The target is the FAD assembly factor SdhE from Rhodosalinus sediminis, possibly only one domain of it: MRSMRRGTKEMDVILMRYFEAEGASLDAAALDQYEALLEEGDTDLYAWISGQTPPPERHAEAVAAIQALLPSTE
The binder is a nanobody, and the first parent is: QVQLVESGGGSAQPGGSLRLSCAVSGSISNIVLVGWFRQAPGKQRELVARIRTYNSRPNYADSVKGRFTISRDNGWNTVYLQSNSLKPEDSAVYYCNVRKLIPGEIRTYDYWGQGTQVTVSS

Here is the predicted structure of the unmutated complex.
Amino acid sequence: MRSMRRGTKEMDVILMRYFEAEGASLDAAALDQYEALLEEGDTDLYAWISGQTPPPERHAEAVAAIQALLPSTE
Amino acid sequence: QVQLVESGGGSAQPGGSLRLSCAVSGSISNIVLVGWFRQAPGKQRELVARIRTYNSRPNYADSVKGRFTISRDNGWNTVYLQSNSLKPEDSAVYYCNVRKLIPGEIRTYDYWGQGTQVTVSS
Repeated sequence: MRSMRRGTKEMDVILMRYFEAEGASLDAAALDQYEALLEEGDTDLYAWISGQTPPPERHAEAVAAIQALLPSTE
Repeated sequence: QVQLVESGGGSAQPGGSLRLSCAVSGSISNIVLVGWFRQAPGKQRELVARIRTYNSRPNYADSVKGRFTISRDNGWNTVYLQSNSLKPEDSAVYYCNVRKLIPGEIRTYDYWGQGTQVTVSS
């Protein structure tokens, strides 16, 4: 049985939710930004999206857009 | 911690206007969304309008598009809802909402005001 990658699965859900919510309205530049973000490692993505580490400028807009769609508590 | 105080509610006639205000105090860092929700008696709370802070781009419920406008001051200390062409179905308690990022976690936290009543007579 294939083992599941915990961080990768959570990150896949977050990225998929963002793309489902925004993907049809993204212009070509925003789609390029999203695809460039997908090439980054899960550890870096987690640190940026959680707000633990600021993202590099090339990813700042895409990361902020994802952060706005993160699940809310209370 | 954030505290939200709504004002500007009241009575209006059909076709009238009201401007709602939300005073935002406390820590405003890591705010990702600011908005307005409403709840009529016997109904679920529904989104009215919200702004993404990173680009100030608004989003509206279909029922209010073209009639309501959300805005804010430069410092995000006050958020407004200009409510034009009011209809009886707009009658509800309107709540200000702020959503903040929780640093180091893949989640956010919602803060709510106590609400302000809007009543549009038939």

Residues are numbered sequentially along each chain shown, not by an antibody scheme. SdhE helps attach the FAD cofactor to a subunit of succinate dehydrogenase. Every structure and every verdict on binding below is computed; nothing has been measured.

The site joins a helical surface to a loop. On the helices, target Ile14, Tyr46 and Ile49 form a largely nonpolar patch, with Glu22, Glu61, Ala64, Ala65, Gln67 and Ala68 nearby. The loop runs from Leu70 through Pro71, Ser72 and Thr73 to Glu74. In the first parent, binder CDR3 does most of the work: Ile106 sits on the nonpolar patch, while Arg107, Thr108 and Asp110 hydrogen-bond along the loop. From CDR2, Arg52 forms a salt bridge with Glu22 and Tyr54 lies against Glu61, Ala64 and Ala65. CDR1 adds Val32 and Leu33, both against Ala68.

Trial 1 tests p.Arg107Thr/p.Thr108Tyr, two neighbors in CDR3. Computed binding goes down sharply, and the parent stays. Arg107 had bonded to and covered Thr73. Thr108 had used its side chain to bond to the backbone of Leu70 and Pro71, and its own backbone to bond to Pro71 and Thr73. The model settles on no reliable placement for the variant, so its new contacts can't be read. Losing arginine's long, charged side chain probably contributes, though the edits aren't separated.

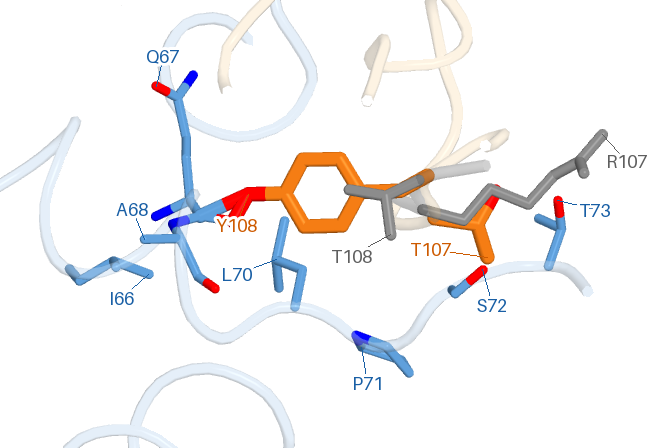
Close-up of p.Arg107Thr/p.Thr108Tyr near target Leu70, Pro71, Ser72 and Thr73, with the old side chains gray, the new ones orange and the target's residues blue. The close-ups each come from a single predicted structure, whose polar contacts are dashed; some don't hold up in repeat predictions, and the text doesn't count them.

Trial 2 tests p.Ile106Leu/p.Thr108Val, also in CDR3. The pair is predicted to bind better and becomes the parent. Leu106 keeps Ile14, Tyr46, Ile49 and Ser50 and adds Glu10 and Met11. Val108 gives up its side-chain hydrogen bonds but rests against Leu70 and Ser72, keeping the backbone pairing with Pro71 and Thr73. The likeliest gain is leucine's broader nonpolar contact, although the edits came together.

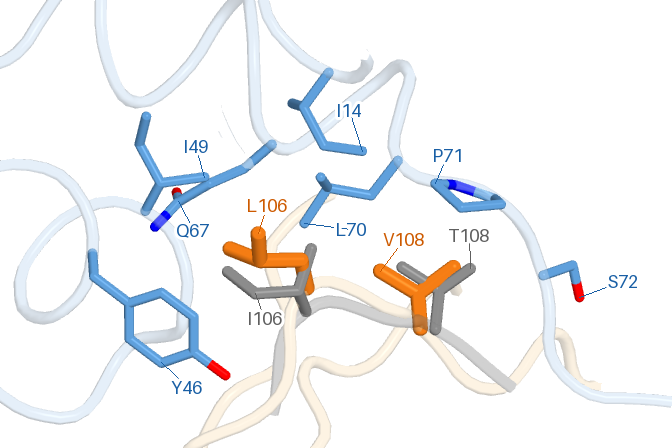
Close-up of p.Ile106Leu/p.Thr108Val near target Ile14, Tyr46, Ile49, Leu70 and Ser72.

Trial 3 tests p.Val32Ser in CDR1 with p.Leu106Met in CDR3. It is far inferior by the score, so the parent stays. Val32 had leaned on Gln67, and Leu106 had filled the patch from Glu10 to Ser50. No dependable pose emerges for the variant. Methionine is nonpolar and close to leucine in size, so lost greasiness at 106 is not an adequate explanation, and the contacts offer no other.

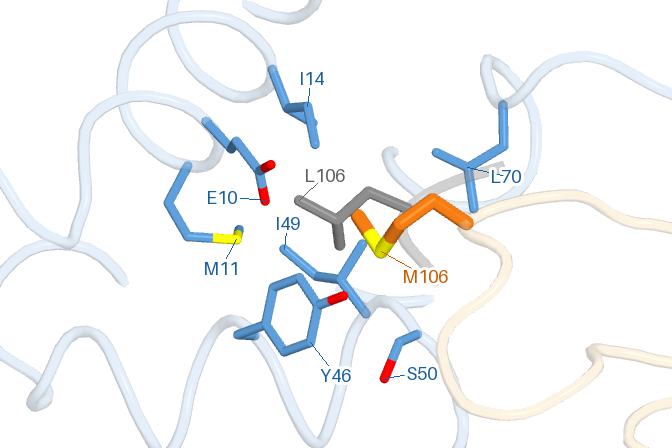
Close-up of p.Leu106Met near target Glu10, Met11, Ile14, Tyr46 and Ile49.

Trial 4 tests p.Arg57Thr in CDR2 with p.Gly104Arg/p.Leu106Ala in CDR3. Predicted binding is much weaker, and the parent is unchanged. Arg57 had only grazed Glu61, but the backbone of Gly104 had bonded to Tyr46 and Ser50, and Leu106 had covered the nonpolar patch. The variant's placement is again uncertain. Alanine is probably too small to fill leucine's place, but any of the three edits could share the blame.

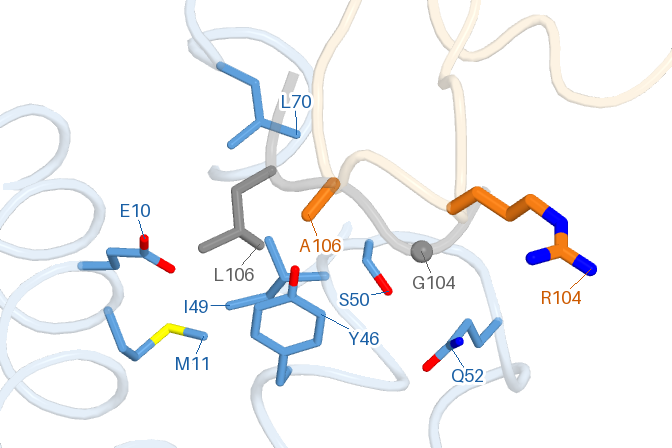
Close-up of p.Gly104Arg/p.Leu106Ala, laid onto the parent's pose, near target Tyr46, Ile49, Ser50 and Gln52.

Trial 5 tests p.Arg99Tyr/p.Ile102Met/p.Gly104Asp, all in CDR3. Computed binding falls a long way, and the parent remains. The Arg99 side chain had bonded to the backbone of Ala68 and Leu70, Ile102 had rested on Thr73, and Gly104 had held Tyr46 and Ser50 through its backbone. None of the replacements can be placed with confidence. Tyrosine lacks arginine's charge and may not replace its hydrogen bonds, but the trial cannot single out that edit.

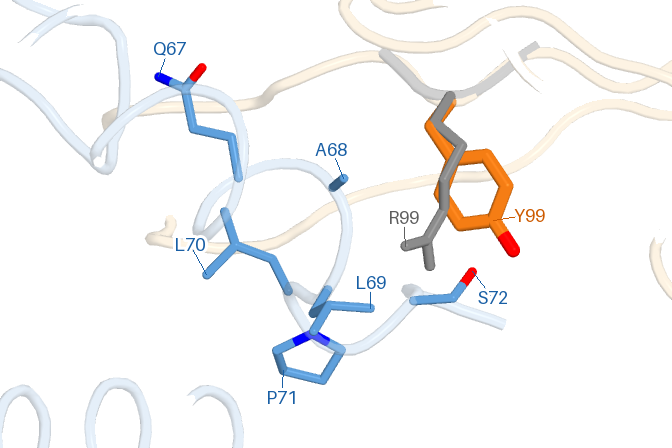
Close-up of p.Arg99Tyr, laid onto the parent's pose, near target Ala68, Leu70, Pro71 and Ser72.

Trial 6 tests p.Glu105Leu/p.Asp110Pro in CDR3. This variant is superior by the score and becomes the parent. Residue 105 only skims Tyr46 and Ser50 before and after. At 110, a side-chain hydrogen bond to Ser72 gives way to contact between Pro110 and Glu74. Arg99 loses its bonds to the Ala68 and Leu70 backbone, so the gain is not simply a matter of more contacts. Removing aspartate's negative charge close to Glu74 may help.

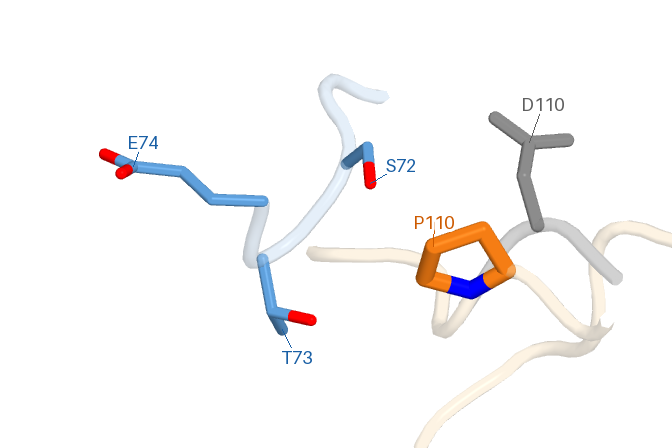
Close-up of p.Asp110Pro near target Ser72, Thr73 and Glu74.

Trial 7 tests p.Tyr54Arg in CDR2 with p.Arg99Asn in CDR3. It is predicted to bind much worse, and the parent stays. Arg54 gains a salt bridge with Glu57 but keeps only Ala64 of the old surface, losing Glu61 and Ala65. Asn99 has no steady partner, where Arg99 had lightly met Ser72. The new charge pair apparently does not make up for tyrosine's broad aromatic face, although the change at 99 may also cost binding.

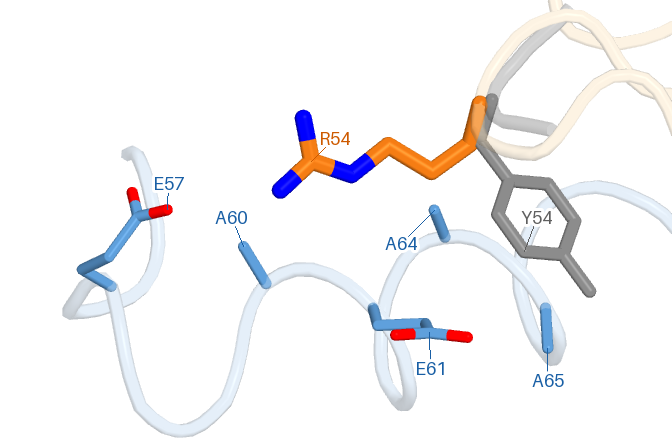
Close-up of p.Tyr54Arg near target Glu57, Glu61, Ala64 and Ala65.

Trial 8 tests p.Ile102Asn/p.Leu106Ile in CDR3. The score drops heavily, leaving the parent in place. Ile102 had made slight contact with Ser50 and Thr73, while Leu106 had spanned the nonpolar patch. The variant has no trustworthy pose. Isoleucine is as nonpolar as leucine, so if residue 106 matters here, the cause is probably side-chain shape; polar Asn102 is an equally open suspect.

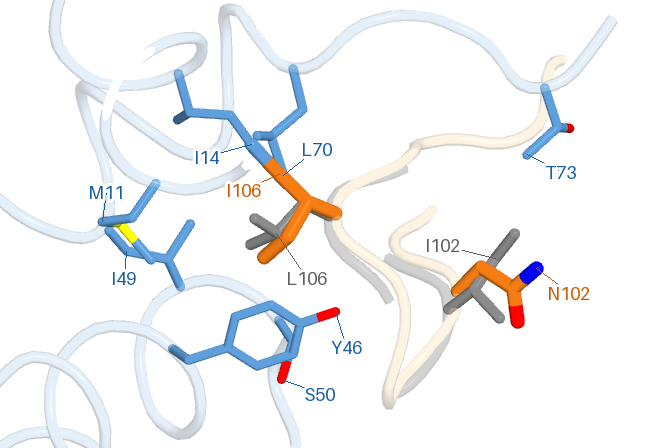
Close-up of p.Ile102Asn/p.Leu106Ile near target Ile14, Tyr46, Ile49, Ser50 and Thr73.

Trial 9 tests p.Leu106Asn/p.Pro110Thr in CDR3. Computed binding is far weaker, and the parent holds. Asn106 bonds to Glu10 and to the backbone of Ser50, but loses contact with Met11 and Ile49. Thr110 exchanges Glu74 for a hydrogen bond to Ser72. Gly104 also loses its backbone bonds to the side chains of Tyr46 and Ser50. A polar side chain on a nonpolar patch is the likely main problem, though Thr110 is not cleared.

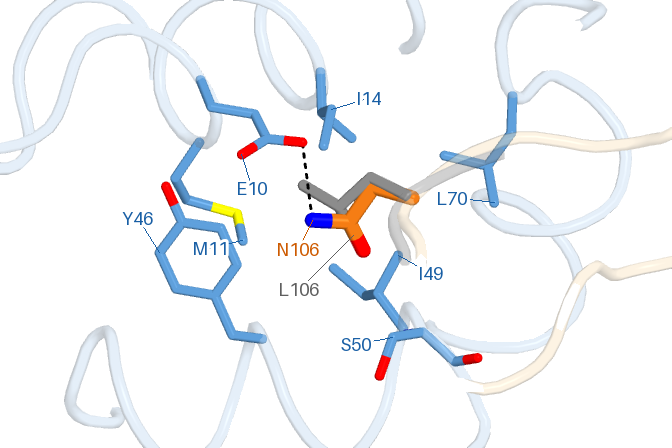
Close-up of p.Leu106Asn near target Glu10, Met11, Ile14, Tyr46, Ile49 and Ser50.

Trial 10 tests p.Tyr54Asp in CDR2 with p.Arg107Ile/p.Pro110Gly in CDR3. The variant is greatly inferior by the score, and the parent is kept. Tyr54 had covered Glu61, Ala64 and Ala65; Arg107 had paired with Glu10 and lain along Pro71 and Thr73; Pro110 had met Glu74. No firm pose replaces these. Aspartate would put a negative charge near Glu61, a plausible source of repulsion, but three edits changed at once.

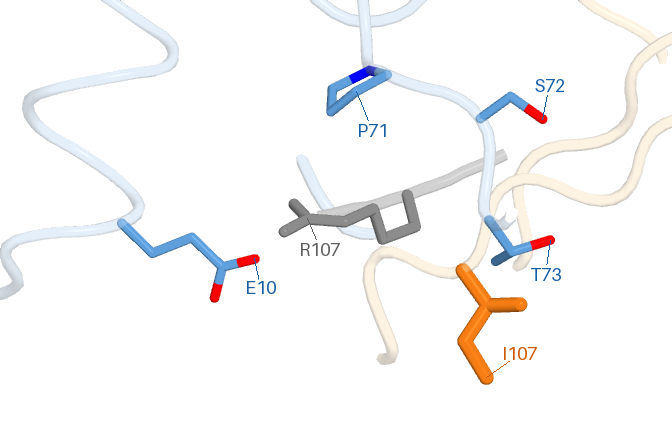
Close-up of p.Arg107Ile, laid onto the parent's pose, near target Glu10, Pro71, Ser72 and Thr73.

Trial 11 tests p.Val34Met in CDR1 with p.Val108Thr/p.Tyr109His in CDR3. Predicted binding is stronger, and this variant becomes the parent. Residue 34 has no steady target contact either way. Thr108 keeps the backbone pairing and regains a side-chain bond to the Pro71 backbone. His109 bonds to Thr73, which Tyr109 had only brushed, and Arg99 again bonds to the Leu70 backbone and covers Ser72. Threonine's polar side chain probably suits the exposed loop backbone, but the gain belongs to the set.

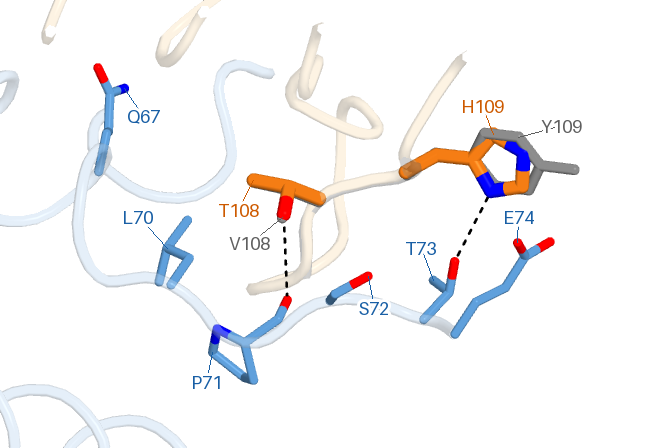
Close-up of p.Val108Thr/p.Tyr109His near target Leu70, Pro71, Ser72, Thr73 and Glu74.

Trial 12 tests p.Leu105Glu/p.His109Arg in CDR3. Computed binding is essentially unchanged, and the parent stays. Glu105 skims Tyr46 and Ser50 just as Leu105 did. Arg109 loses the hydrogen bond to Thr73 and keeps only a light touch. Both positions therefore look tolerant, unless two opposing effects cancel.

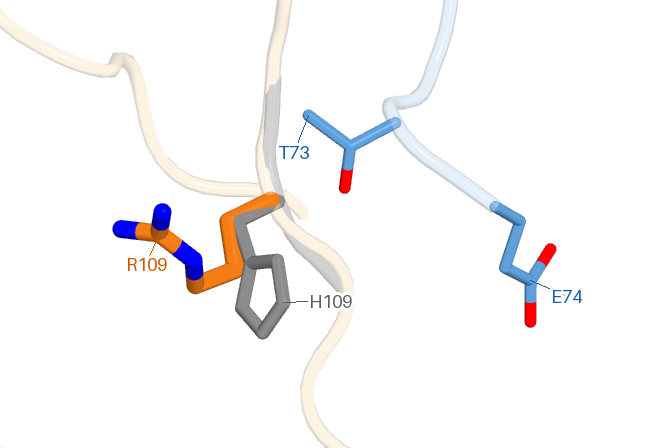
Close-up of p.His109Arg near target Thr73 and Glu74.

Trial 13 tests p.Gly104Ser/p.Arg107Pro in CDR3. It is predicted to bind far worse, so the parent is retained. Gly104 had bonded through its backbone to Tyr46 and Ser50, and Arg107 had rested on Thr73. The variant cannot be placed reliably. Even serine's small side chain may crowd position 104, while proline also removes the arginine charge; the trial does not divide the loss.

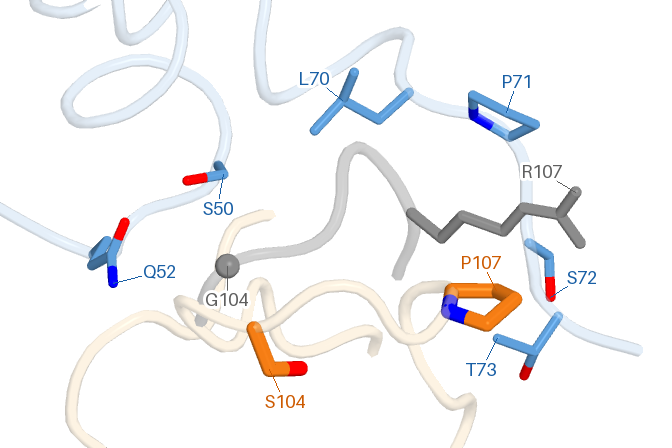
Close-up of p.Gly104Ser/p.Arg107Pro, laid onto the parent's pose, near target Ser50, Gln52, Pro71 and Thr73.

Trial 14 tests p.Arg57Tyr in CDR2 with p.Arg99Asn/p.Leu106Asn in CDR3. Computed binding goes down by a large margin, and the parent remains. Tyr57 loses the salt bridge from Arg57 to Glu22, and Asn99 loses both Leu70 and Ser72. Asn106 bonds to Glu10 and the Ser50 backbone but leaves Met11, Tyr46 and Ile49. The shared theme is probably lost charge and nonpolar contact, with no way to rank the three edits.

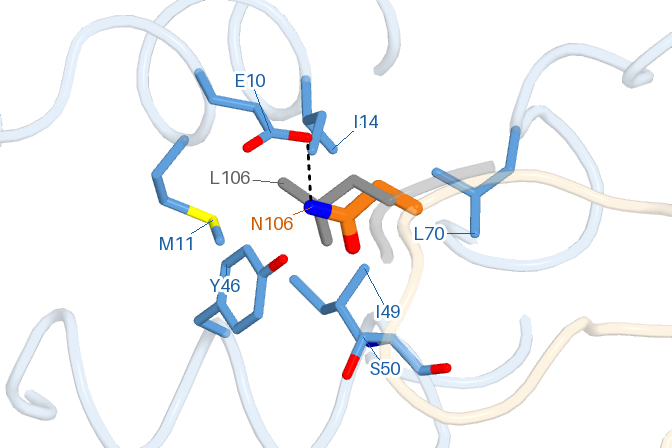
Close-up of p.Leu106Asn near target Glu10, Met11, Ile14, Tyr46, Ile49 and Ser50.

Trial 15 tests p.Gly104Tyr/p.Thr108His in CDR3. The score is far poorer, and the parent stands. Tyr104 reaches Gln52 but loses the backbone bonds to Ser50. His108 keeps its backbone pairing, and its side chain turns to the backbone of Gln67 and Leu70. Arg107 even gains a salt bridge with Glu10, yet Arg99 loses Leu70 and Tyr54 loses Glu61. Tyrosine's bulk at 104 is a reasonable suspect.

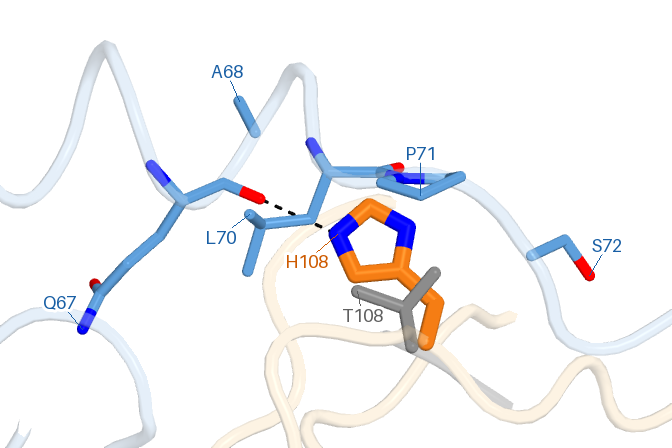
Close-up of p.Thr108His near target Gln67, Ala68, Leu70, Pro71 and Ser72.

Trial 16 tests p.Leu33Phe in CDR1 with p.His109Asn in CDR3. Predicted binding is weaker, and the parent is unchanged. Phe33 meets Ala68 more fully than Leu33 did, and Asn109 keeps the bond to Thr73. Arg52 does lose its contact with Ala68, but Leu106 gains Leu70. These contacts do not clearly explain the decline.

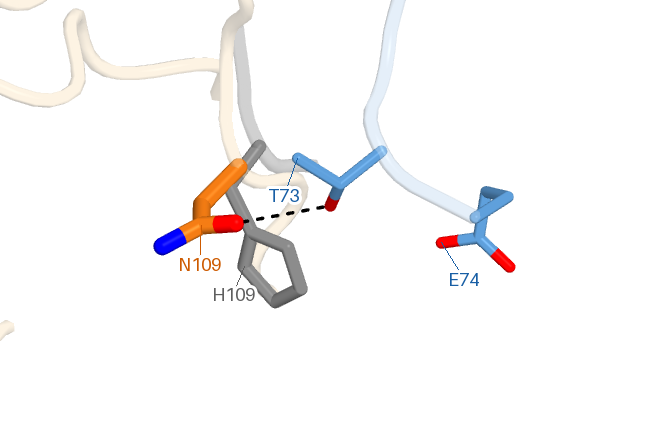
Close-up of p.His109Asn near target Thr73 and Glu74.

Trial 17 tests p.Gly104Lys/p.Thr108Ile in CDR3. The pair is inferior by the score, and the parent stays. Lys104 keeps a backbone bond to Tyr46 and touches Gln52, but loses Ser50. Ile108 covers Leu70 and Ser72 and keeps the backbone pairing, without threonine's side-chain bond to Pro71. Arg99 loses both Leu70 and Ser72. A long side chain at 104 may disturb the close approach to Ser50, though Ile108 could contribute.

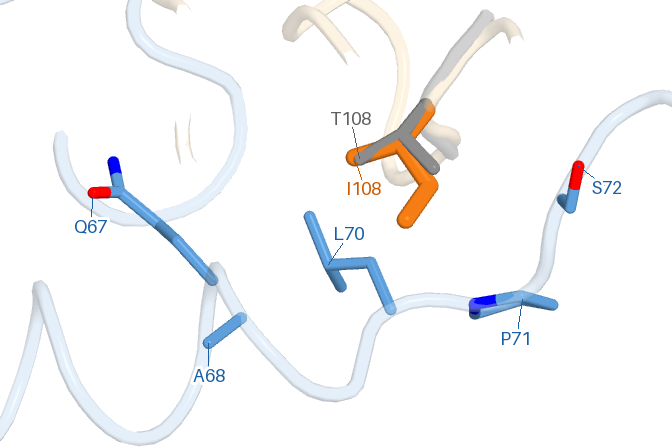
Close-up of p.Thr108Ile near target Gln67, Ala68, Leu70, Pro71 and Ser72.

Trial 18 tests p.Leu105Tyr/p.Thr108Ile/p.Pro110Thr in CDR3. Computed binding drops steeply, and the parent is kept. Tyr105 still only skims Tyr46 and Ser50. Ile108 gains Leu70 and Ser72 but loses the side-chain bond to Pro71, and Thr110 trades Glu74 for a bond to Ser72. Farther away, Arg52 loses its salt bridge with Glu22. That lost charge pair may weigh heavily, but no single edit can be held responsible.

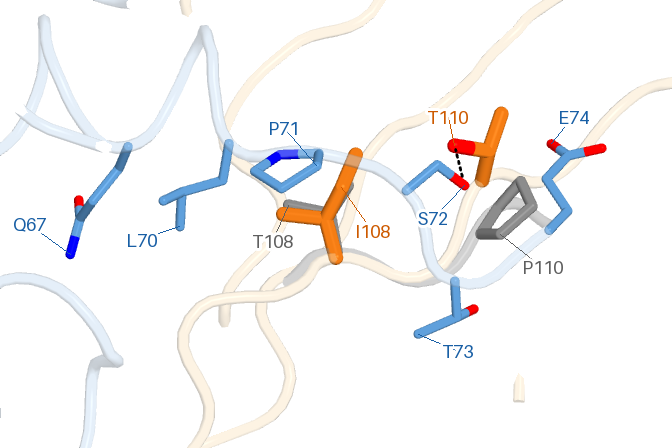
Close-up of p.Thr108Ile/p.Pro110Thr near target Leu70, Pro71, Ser72, Thr73 and Glu74.

The best design overall is the parent set in trial 11, predicted to bind far better than the first. It differs by p.Val34Met/p.Glu105Leu/p.Ile106Leu/p.Tyr109His/p.Asp110Pro, with Thr108 back to its original identity: QVQLVESGGGSAQPGGSLRLSCAVSGSISNIVLMGWFRQAPGKQRELVARIRTYNSRPNYADSVKGRFTISRDNGWNTVYLQSNSLKPEDSAVYYCNVRKLIPGLLRTHPYWGQGTQVTVSS

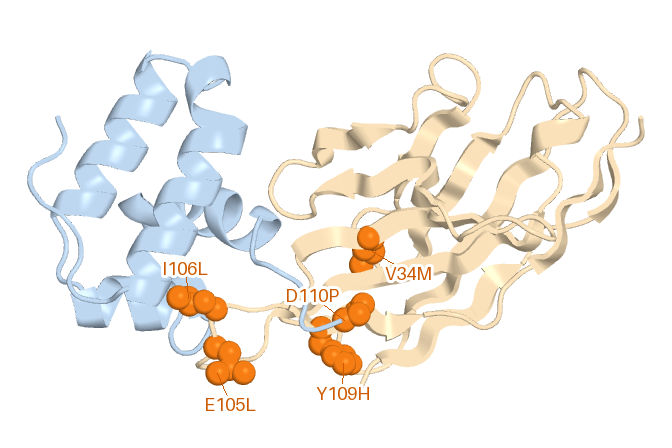
The whole final complex, with the target pale blue, the binder pale orange and the side chains that differ from the start shown as orange spheres.

What the predictions favor on this target is a nonpolar anchor on the helices, flanked by positive charge and a closely paired loop. Position 106 is the anchor: leucine is favored over the isoleucine, methionine, alanine and asparagine tried there, always alongside other edits. Position 104 favors glycine; every larger residue tried came with a loss. Position 54 favors tyrosine, whose aromatic face covers Glu61, Ala64 and Ala65, over arginine or aspartate.

Arginines suit this acidic surface. Arg52 and Arg57 pair with Glu22, Arg99 reaches the Leu70 backbone and Ser72, and Arg107 lies by Thr73, sometimes reaching Glu10. No replacement tried at 57, 99 or 107 held up, though none was tested alone.

Along the loop, threonine at 108 serves well; valine also appeared in an improved design, so its advantage is modest evidence, not a rule. Proline at 110 is favored beside Glu74 over threonine or glycine, again only in combination. Positions 105 and 109 seem more forgiving, since glutamate and arginine there together left the score level. The things to avoid are polar or undersized residues at 106, side chains at 104, and the loss of arginines facing the target's acids.